Student: The target is acyl carrier protein from Streptococcus: MTRQAIFEKVVAIAAEYLEEGVVLTEESSVQDGFADSVQLMEFIISLEDAFGIEISDDAVDQFSNLGSVVDYIEANIS

The starting design is a 75-residue minibinder: SIFKRIIAKIEELLEKGRPRHARKMFRFGEKEYEKKKKKEEEGEEEEEEEMSLEEIEEKLERLKPVIERELKKAQ

Computed backbone of the complex, before any changes:
């Protein structure tokens, strides 16, 4: 799966939790981009399900932007 | 109230047969419980009145064995 394809899928998933018209880029904040931490965790669980991976709690704490999420997924897809 | 949402999500994930994700949400709930406990020990009161520390702890403790049982079934 290409990095761009991963990014597009991540964006599609994130958009389900966000208001219409929000533009997402690799620079979009993860820690501040969701309404609250519950919504962030729901997003993380959706990523685990969609990509068939595990995302450790430490990894979640280190995500700064969507680019870092994409980097993590790319490294962990089997 | 974030705790009501956390608990409801754990229950939803268990109902959908996703105990690994229910466990992940449960661990997140434990972290949030510890944050609230620390704030109250420091004398800070939150304006959210839906659930006390005692009620949160009780609900999480009831869910823990359910999650563990469902994880064993999923093996």
């Amino acid at each position: 799966m290409t990095r761009q394809a991963i990014f597009e899928k991540v964006v599609a998933i994130a958009a389900e939790y966000l208001e219409e018209g929000v533009v997402l880029t690799e620079e979009s904040s993860v820690q501040d981009g969701f309404a609250d931490s519950v919504q962030l965790m729901e997003f993380i669980i959706s990523l685990e399900d969609a990509f068939g991976i595990e995302i450790s709690d430490d990894a979640v704490d280190q995500f700064s932007n969507l680019g870092s999420v994409v980097d993590y997924i790319e490294a962990n897809i089997s | 109230s974030i705790f009501k949402r956390i608990i409801a999500k754990i229950e939803e994930l268990l109902e959908k047969g996703r105990p690994r994700h229910a466990r992940k949400m449960f661990r997140f709930g434990e972290k949030e419980y510890e944050k609230k406990k620390k704030k109250e020990e420091e004398g800070e009161e939150e304006e959210e009145e839906e659930m006390s520390l005692e009620e949160i702890e009780e609900k999480l403790e009831r869910l823990k064995p359910v999650i563990e049982r469902e994880l064993k079934k999923a093996q």

How does it sit?

Tutor: All structures and outcomes here are computed, not measured by experiment. The binder's second helix lays H21, M25 and F28 across a hydrophobic patch of target V38, M41 and I45, while first-helix I6 also touches V38. Acidic target residues border the patch: D36 pairs with binder R5, E48 with binder K24, and D57 with binder K24, R27 and K31. The best design so far serves as the reference for each variant.

Student: Binder R5 pairs with target D36 and rests against V38. Does the R5Y variant hold the target more tightly?

Tutor: Seemingly not; its predicted grip loosens. Tyrosine keeps target V38 and hydrogen-bonds to E42, but that probably cannot repay the lost salt bridge.

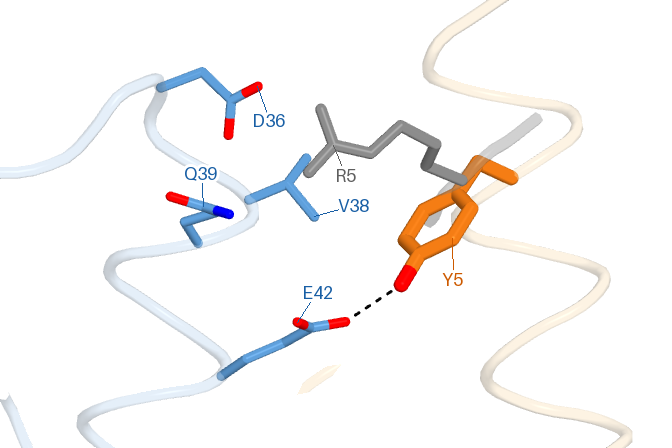
R5Y near target D36, V38 and E42, with the old side chain gray, the new one orange and target residues blue. Here and below, any dashes link polar atoms that lie close in one sampled model; the text goes by what most predictions agree on, which may be fewer bonds.

Student: Binder K24 touches target M41, pairs with E48 and D57, and hydrogen-bonds to the I55 backbone. Claim: K24R and the reference bind about equally. True or false?

Tutor: False; the variant is predicted to bind worse. Arginine keeps those partners and adds target I45, so the contacts don't explain the drop.

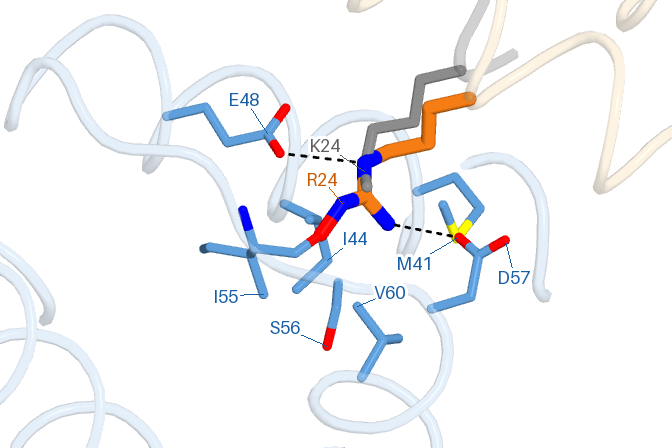
K24R among target M41, E48, I55 and D57.

Student: Binder R18, in a loop, only grazes target I45 and D49. I'm curious whether R18N leaves the target bound more firmly.

Tutor: No, about as firmly in the model. Asparagine makes no lasting contact, but there was apparently little to lose. R18 stays.

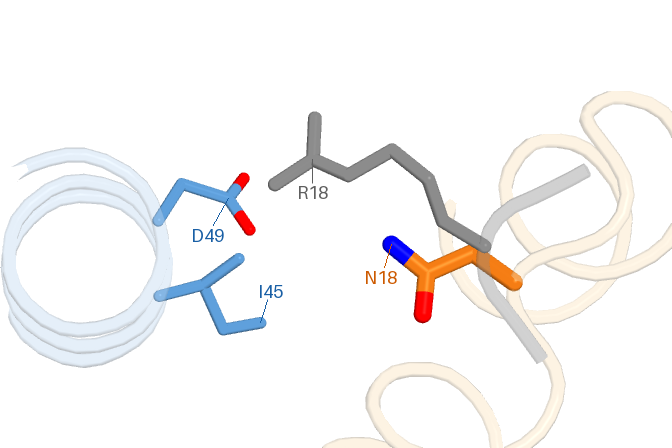
R18N near target I45 and D49.

Student: Binder E32, in the second helix, brushes target S37. Does E32P tighten the hold?

Tutor: Seemingly not; the computed hold weakens. Proline has no stable target contact, and binder H21, M25 and F28 lose their packing against target D49, I45 and V38, respectively. Lacking a backbone amide hydrogen, proline probably distorts this helix.

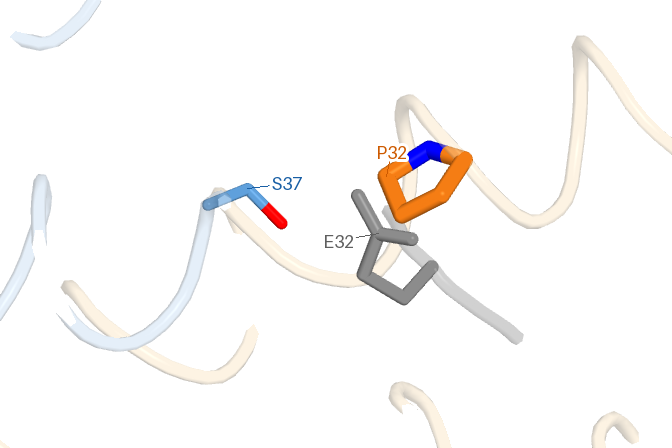
E32P beside target S37.

Student: Binder F28 lies against target S37, V38 and M41. Claim: F28L binds about as well as the reference. True or false?

Tutor: False; predicted binding is far better, and this becomes the reference. Leucine keeps those partners, binder E32 hydrogen-bonds to target S37, and binder R20 reaches target E54, though binder H21 and M25 lose some packing. A smaller, nonaromatic side chain may let the helix settle better.

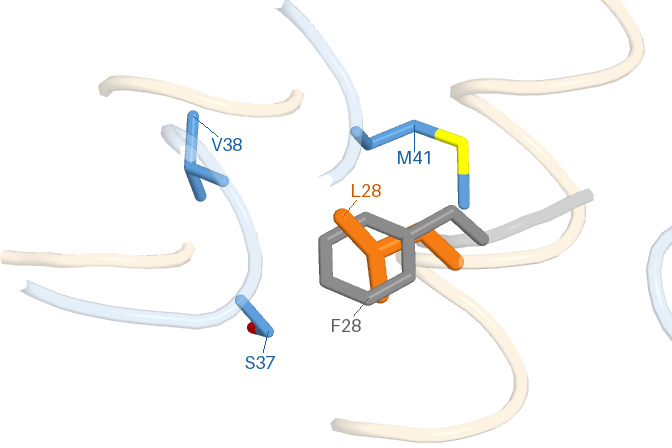
F28L against target S37, V38 and M41.

Student: Binder K24 still meets target M41, E48, I55 and D57. Might K24R bind more firmly in this setting?

Tutor: No, far less firmly, by prediction. The polar links survive, but packing against target E48 goes. Perhaps arginine's broad tip fits this site less well than lysine's compact one.

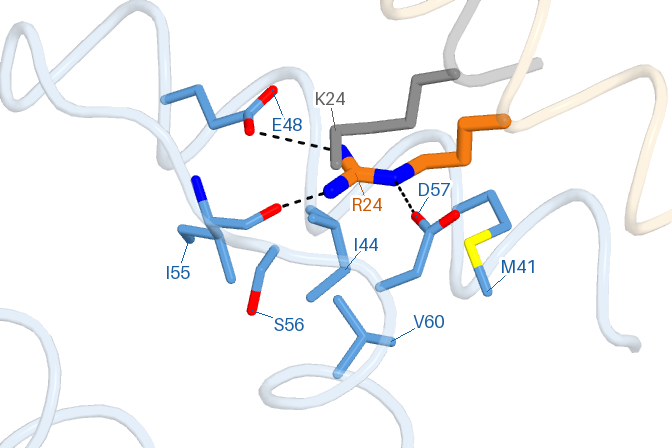
K24R with target M41, E48, I55 and D57.

Student: Binder K35, farther along the second helix, has no regular target partner. Does K35E grip more tightly?

Tutor: Seemingly not; the modelled grip stays similar, and the reference stands. Glutamate finds no partner either, and binder R20 loses target E54 at little apparent cost.

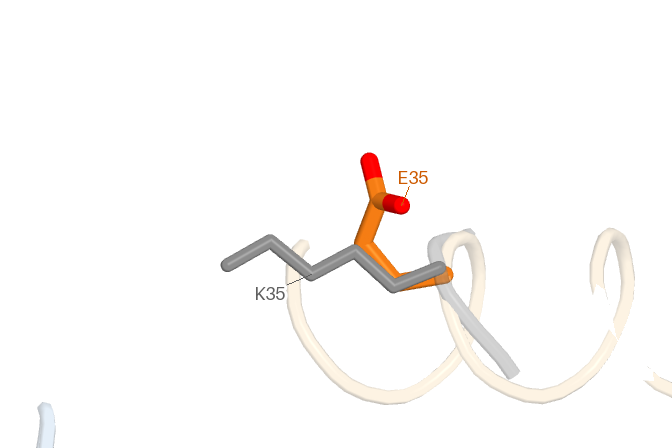
K35E, with no target residue near enough to draw.

Student: Binder R20 meets target E48 and E54, and binder H21 meets target I45 and E48. Binder K24 holds its polar network and, like M25, touches target M41. Claim: R20K/H21R/K24H/M25R leaves binding about equal. True or false?

Tutor: False; it is predicted to bind far worse, with no reliable placement on the target. Losing the lysine and pushing charge into the hydrophobic patch are plausible causes, but the substitutions can't be judged separately.

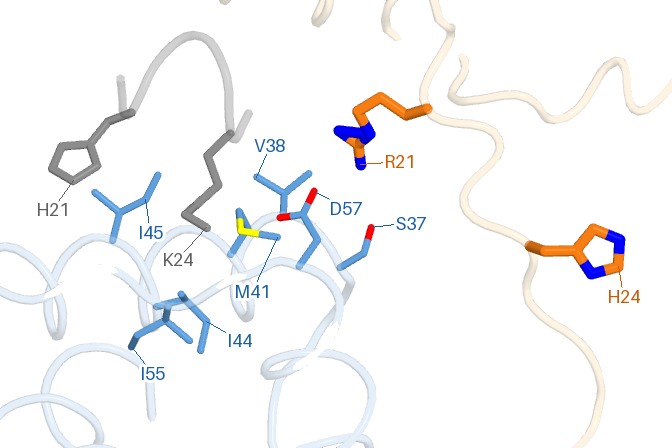
K24H and H21R, laid onto the reference's pose, near target M41, I45, I55 and D57.

Student: Binder I2 touches target V38, binder K9 grazes target E42, binder R18 now pairs with target D49, and binder L28 covers target S37, V38 and M41. I wonder whether I2A/K9Q/R18H/L28Y binds more firmly.

Tutor: No, far less firmly in the prediction. Alanine hardly reaches V38, glutamine hydrogen-bonds to E42, histidine loses D49, and tyrosine keeps leucine's partners. Binder R5 and K31 gain salt bridges while R20 loses one. Restoring a ring at 28 may hurt, though the blame could be shared.

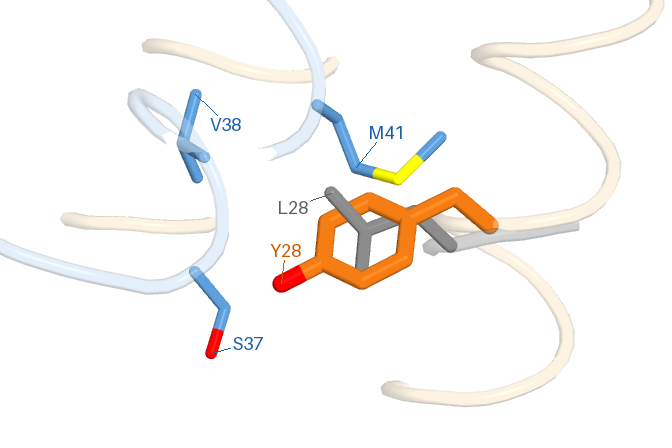
L28Y against target S37, V38 and M41.

Student: Binder L13, in the first helix, skims target I45, and binder M25 touches target M41. Binder E40 and K64 have no steady target partners. Does L13Y/M25F/E40V/K64R hold more tightly?

Tutor: Seemingly yes; predicted binding improves, and all four substitutions enter the reference. Binder F25 spans target V38, M41, E42 and I45, while binder Y13 hydrogen-bonds to target E42 and rests on I45. Binder K9 also pairs with E42, although binder K24 and L28 shed some packing. Binder V40 and R64 stay off the interface, so fuller coverage by the rings is the likely explanation, but no substitution is isolated.

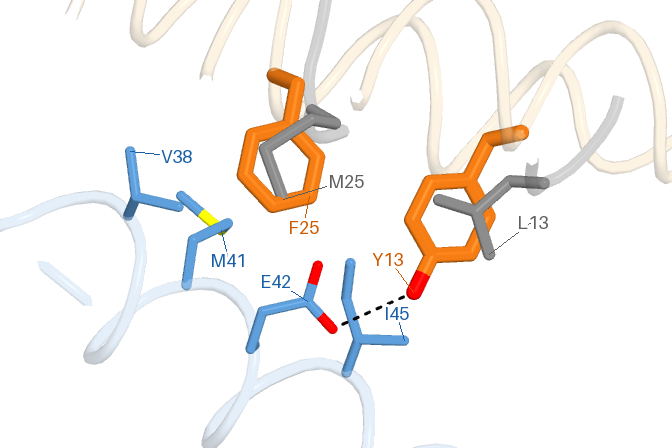
M25F and L13Y over target V38, M41, E42 and I45.

Student: Binder K35 still lacks a target partner. Claim: K35E binds about as well as this new reference. True or false?

Tutor: True, as computed. Glutamate also stays clear, probably too distant for the charge reversal to matter. K35 remains.

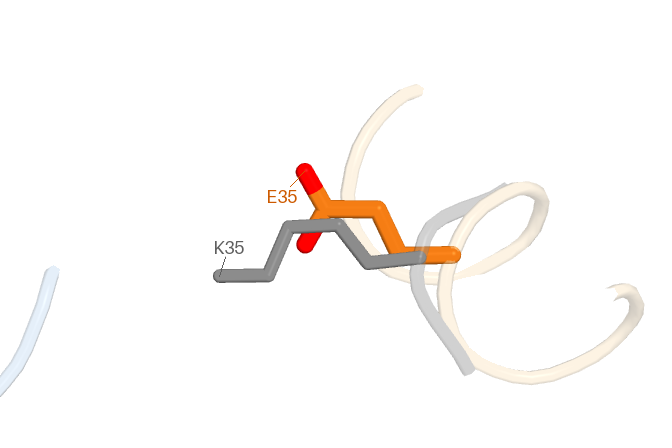
K35E, with no target residue within drawing range.

Student: Binder I67, in the third helix, is off the interface. Would I67V leave the target bound more firmly?

Tutor: No, predicted binding is about as firm, so the reference holds. Valine doesn't engage the target either, and the smaller side chain seems tolerated.

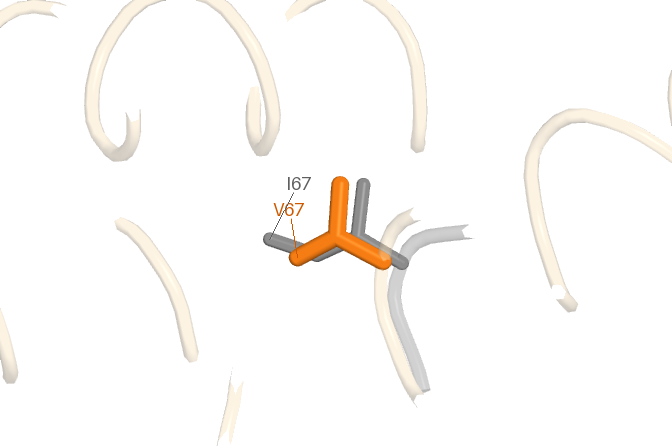
I67V, with no target residue close enough to show.

Student: Binder K9 pairs with target E42, binder H21 meets target I45 and E48, binder K24 bridges target E48 and D57, and binder F25 spans the patch. Does K9H/H21Y/K24N/F25L grip more tightly?

Tutor: Seemingly not; the predicted grip loosens greatly, and no dependable pose emerges. Removing two lysines and a broad ring probably undermines both charge pairing and packing, though each substitution's share is unknown.

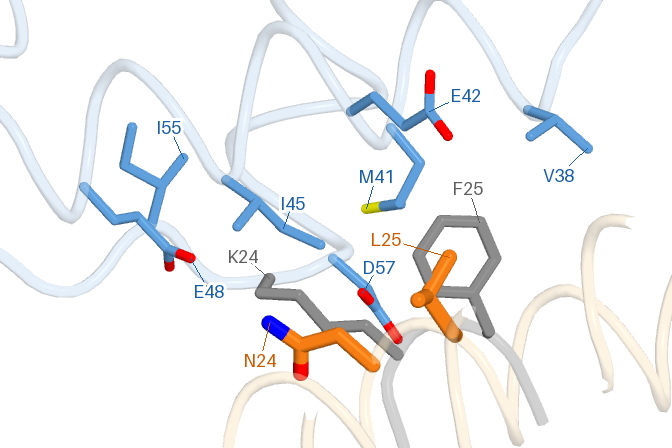
K24N and F25L near target V38, M41, I45, E48 and D57.

Student: Binder E58, in the third helix, makes no lasting target contact. Claim: E58A and the reference bind about equally. True or false?

Tutor: True, in the model, and E58 stays. Alanine is likewise off the interface, which probably explains the tie.

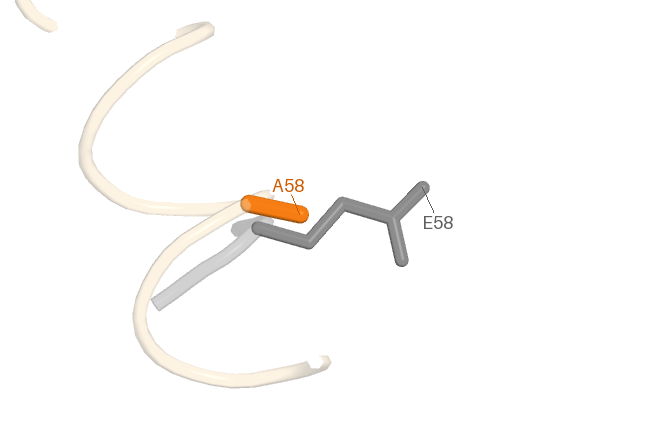
E58A, with no target residue near enough to appear.

Student: Binder R23 is on the second helix but has no steady target partner. I'm curious whether R23E binds more firmly.

Tutor: No, about as firmly by prediction, so R23 stays. Glutamate gains no contact. Even on this helix, charge seems to matter little without a partner.

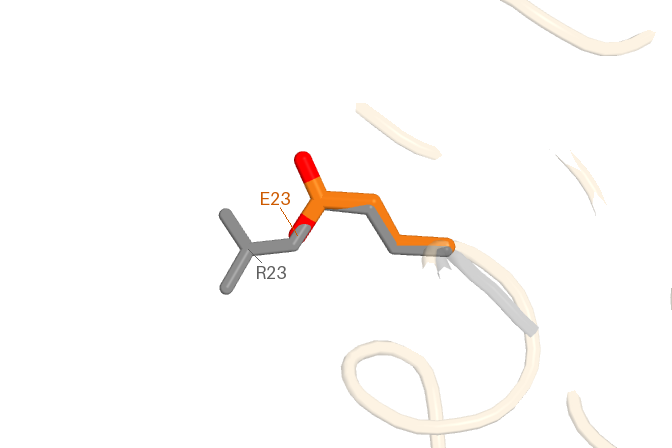
R23E, with no target residue close enough to draw.

Student: Binder L28 now rests on target S37 and V38. Does L28F tighten the hold?

Tutor: Seemingly not; the computed hold is far weaker. Phenylalanine adds target M41, but binder I6 loses target V38, and binder H21 and E32 lose their hydrogen bonds to target E48 and S37. The ring may nudge the binder out of position.

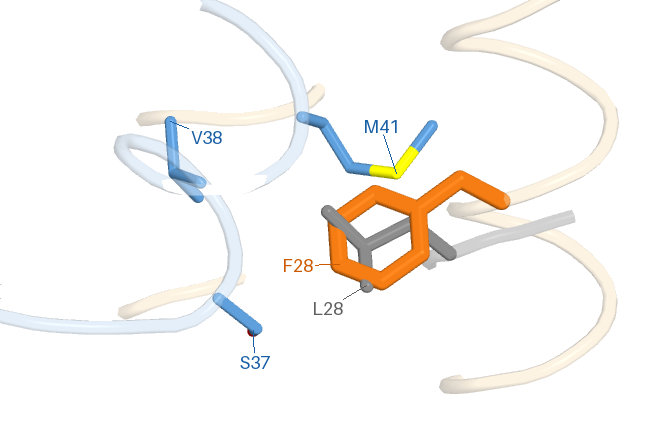
L28F against target S37, V38 and M41.

Student: Take that same leucine, on target S37 and V38. Claim: L28Y leaves binding about equal. True or false?

Tutor: False; predicted binding is far worse. Tyrosine hydrogen-bonds to target S37 and trades V38 for M41. Binder I6, H21 and R27 lose links to target V38, E48 and D57, respectively, again suggesting too much bulk.

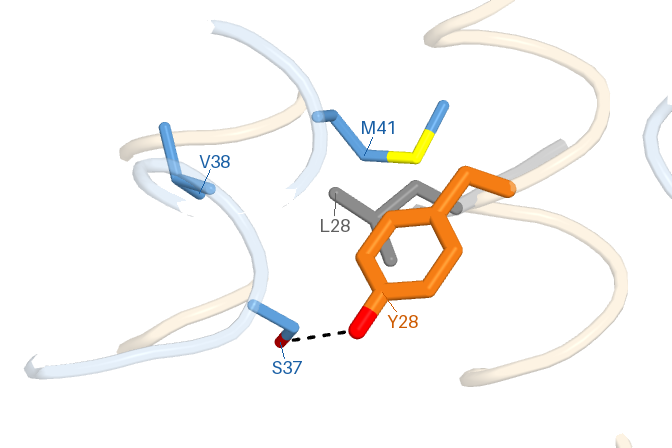
L28Y beside target S37, V38 and M41.

Student: And would L28I, at that spot against target S37 and V38, bind more firmly?

Tutor: No, about as firmly in the model, so leucine stays. Isoleucine touches target S37 and M41, and binder R27 shifts its salt bridge from target D57 to D61. An aliphatic side chain of the same size apparently fits.

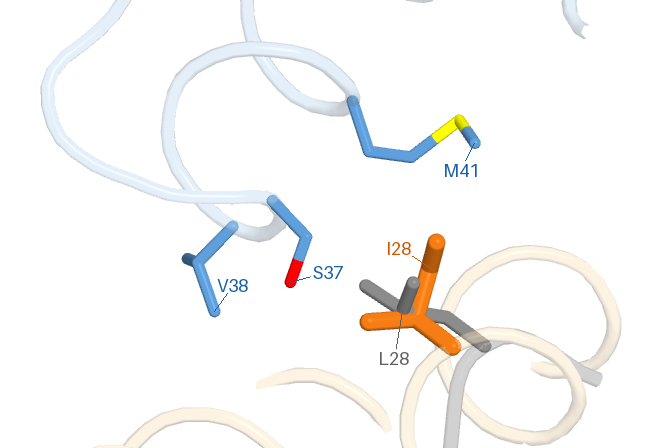
L28I against target S37, V38 and M41.

Student: Which design comes out best overall?

Tutor: The one carrying L13Y/M25F/F28L/E40V/K64R, with a confidently modelled interface and far better predicted binding than the start: SIFKRIIAKIEEYLEKGRPRHARKFFRLGEKEYEKKKKKVEEGEEEEEEEMSLEEIEEKLERLRPVIERELKKAQ

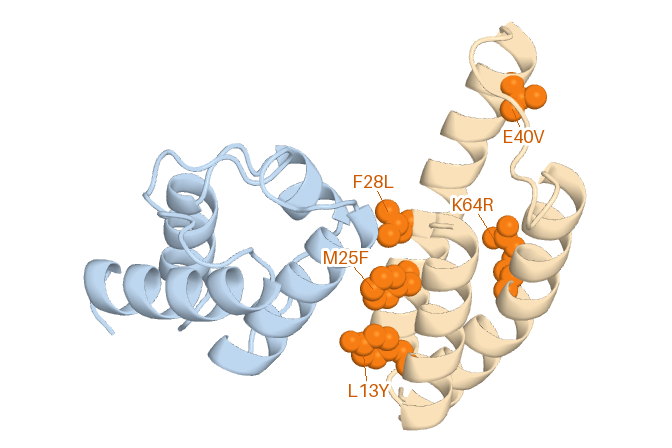
The whole final complex, with the target pale blue, the binder pale orange and side chains that differ from the start as orange spheres.

Student: So what does this target want from a binder?

Tutor: The predictions favor a well-fitted hydrophobic center with positive charges around it. Over target V38, M41 and I45, they favor leucine or isoleucine at binder position 28 and, on joint evidence, aromatic F25 and Y13, with I2 and I6 alongside.

At the rim, binder K24 links target E48, D57 and the I55 backbone, and binder R5 pairs with target D36. Binder K9, R18, R27 and K31 add salt bridges, and H21 and E32 add hydrogen bonds, though their individual worth is less certain.

The predictions argue against aromatic rings at binder position 28, arginine at 24, tyrosine at 5, proline in the contact helix, and replacing several central residues together. Single substitutions away from the interface change little, and an added contact is no guarantee of better predicted binding.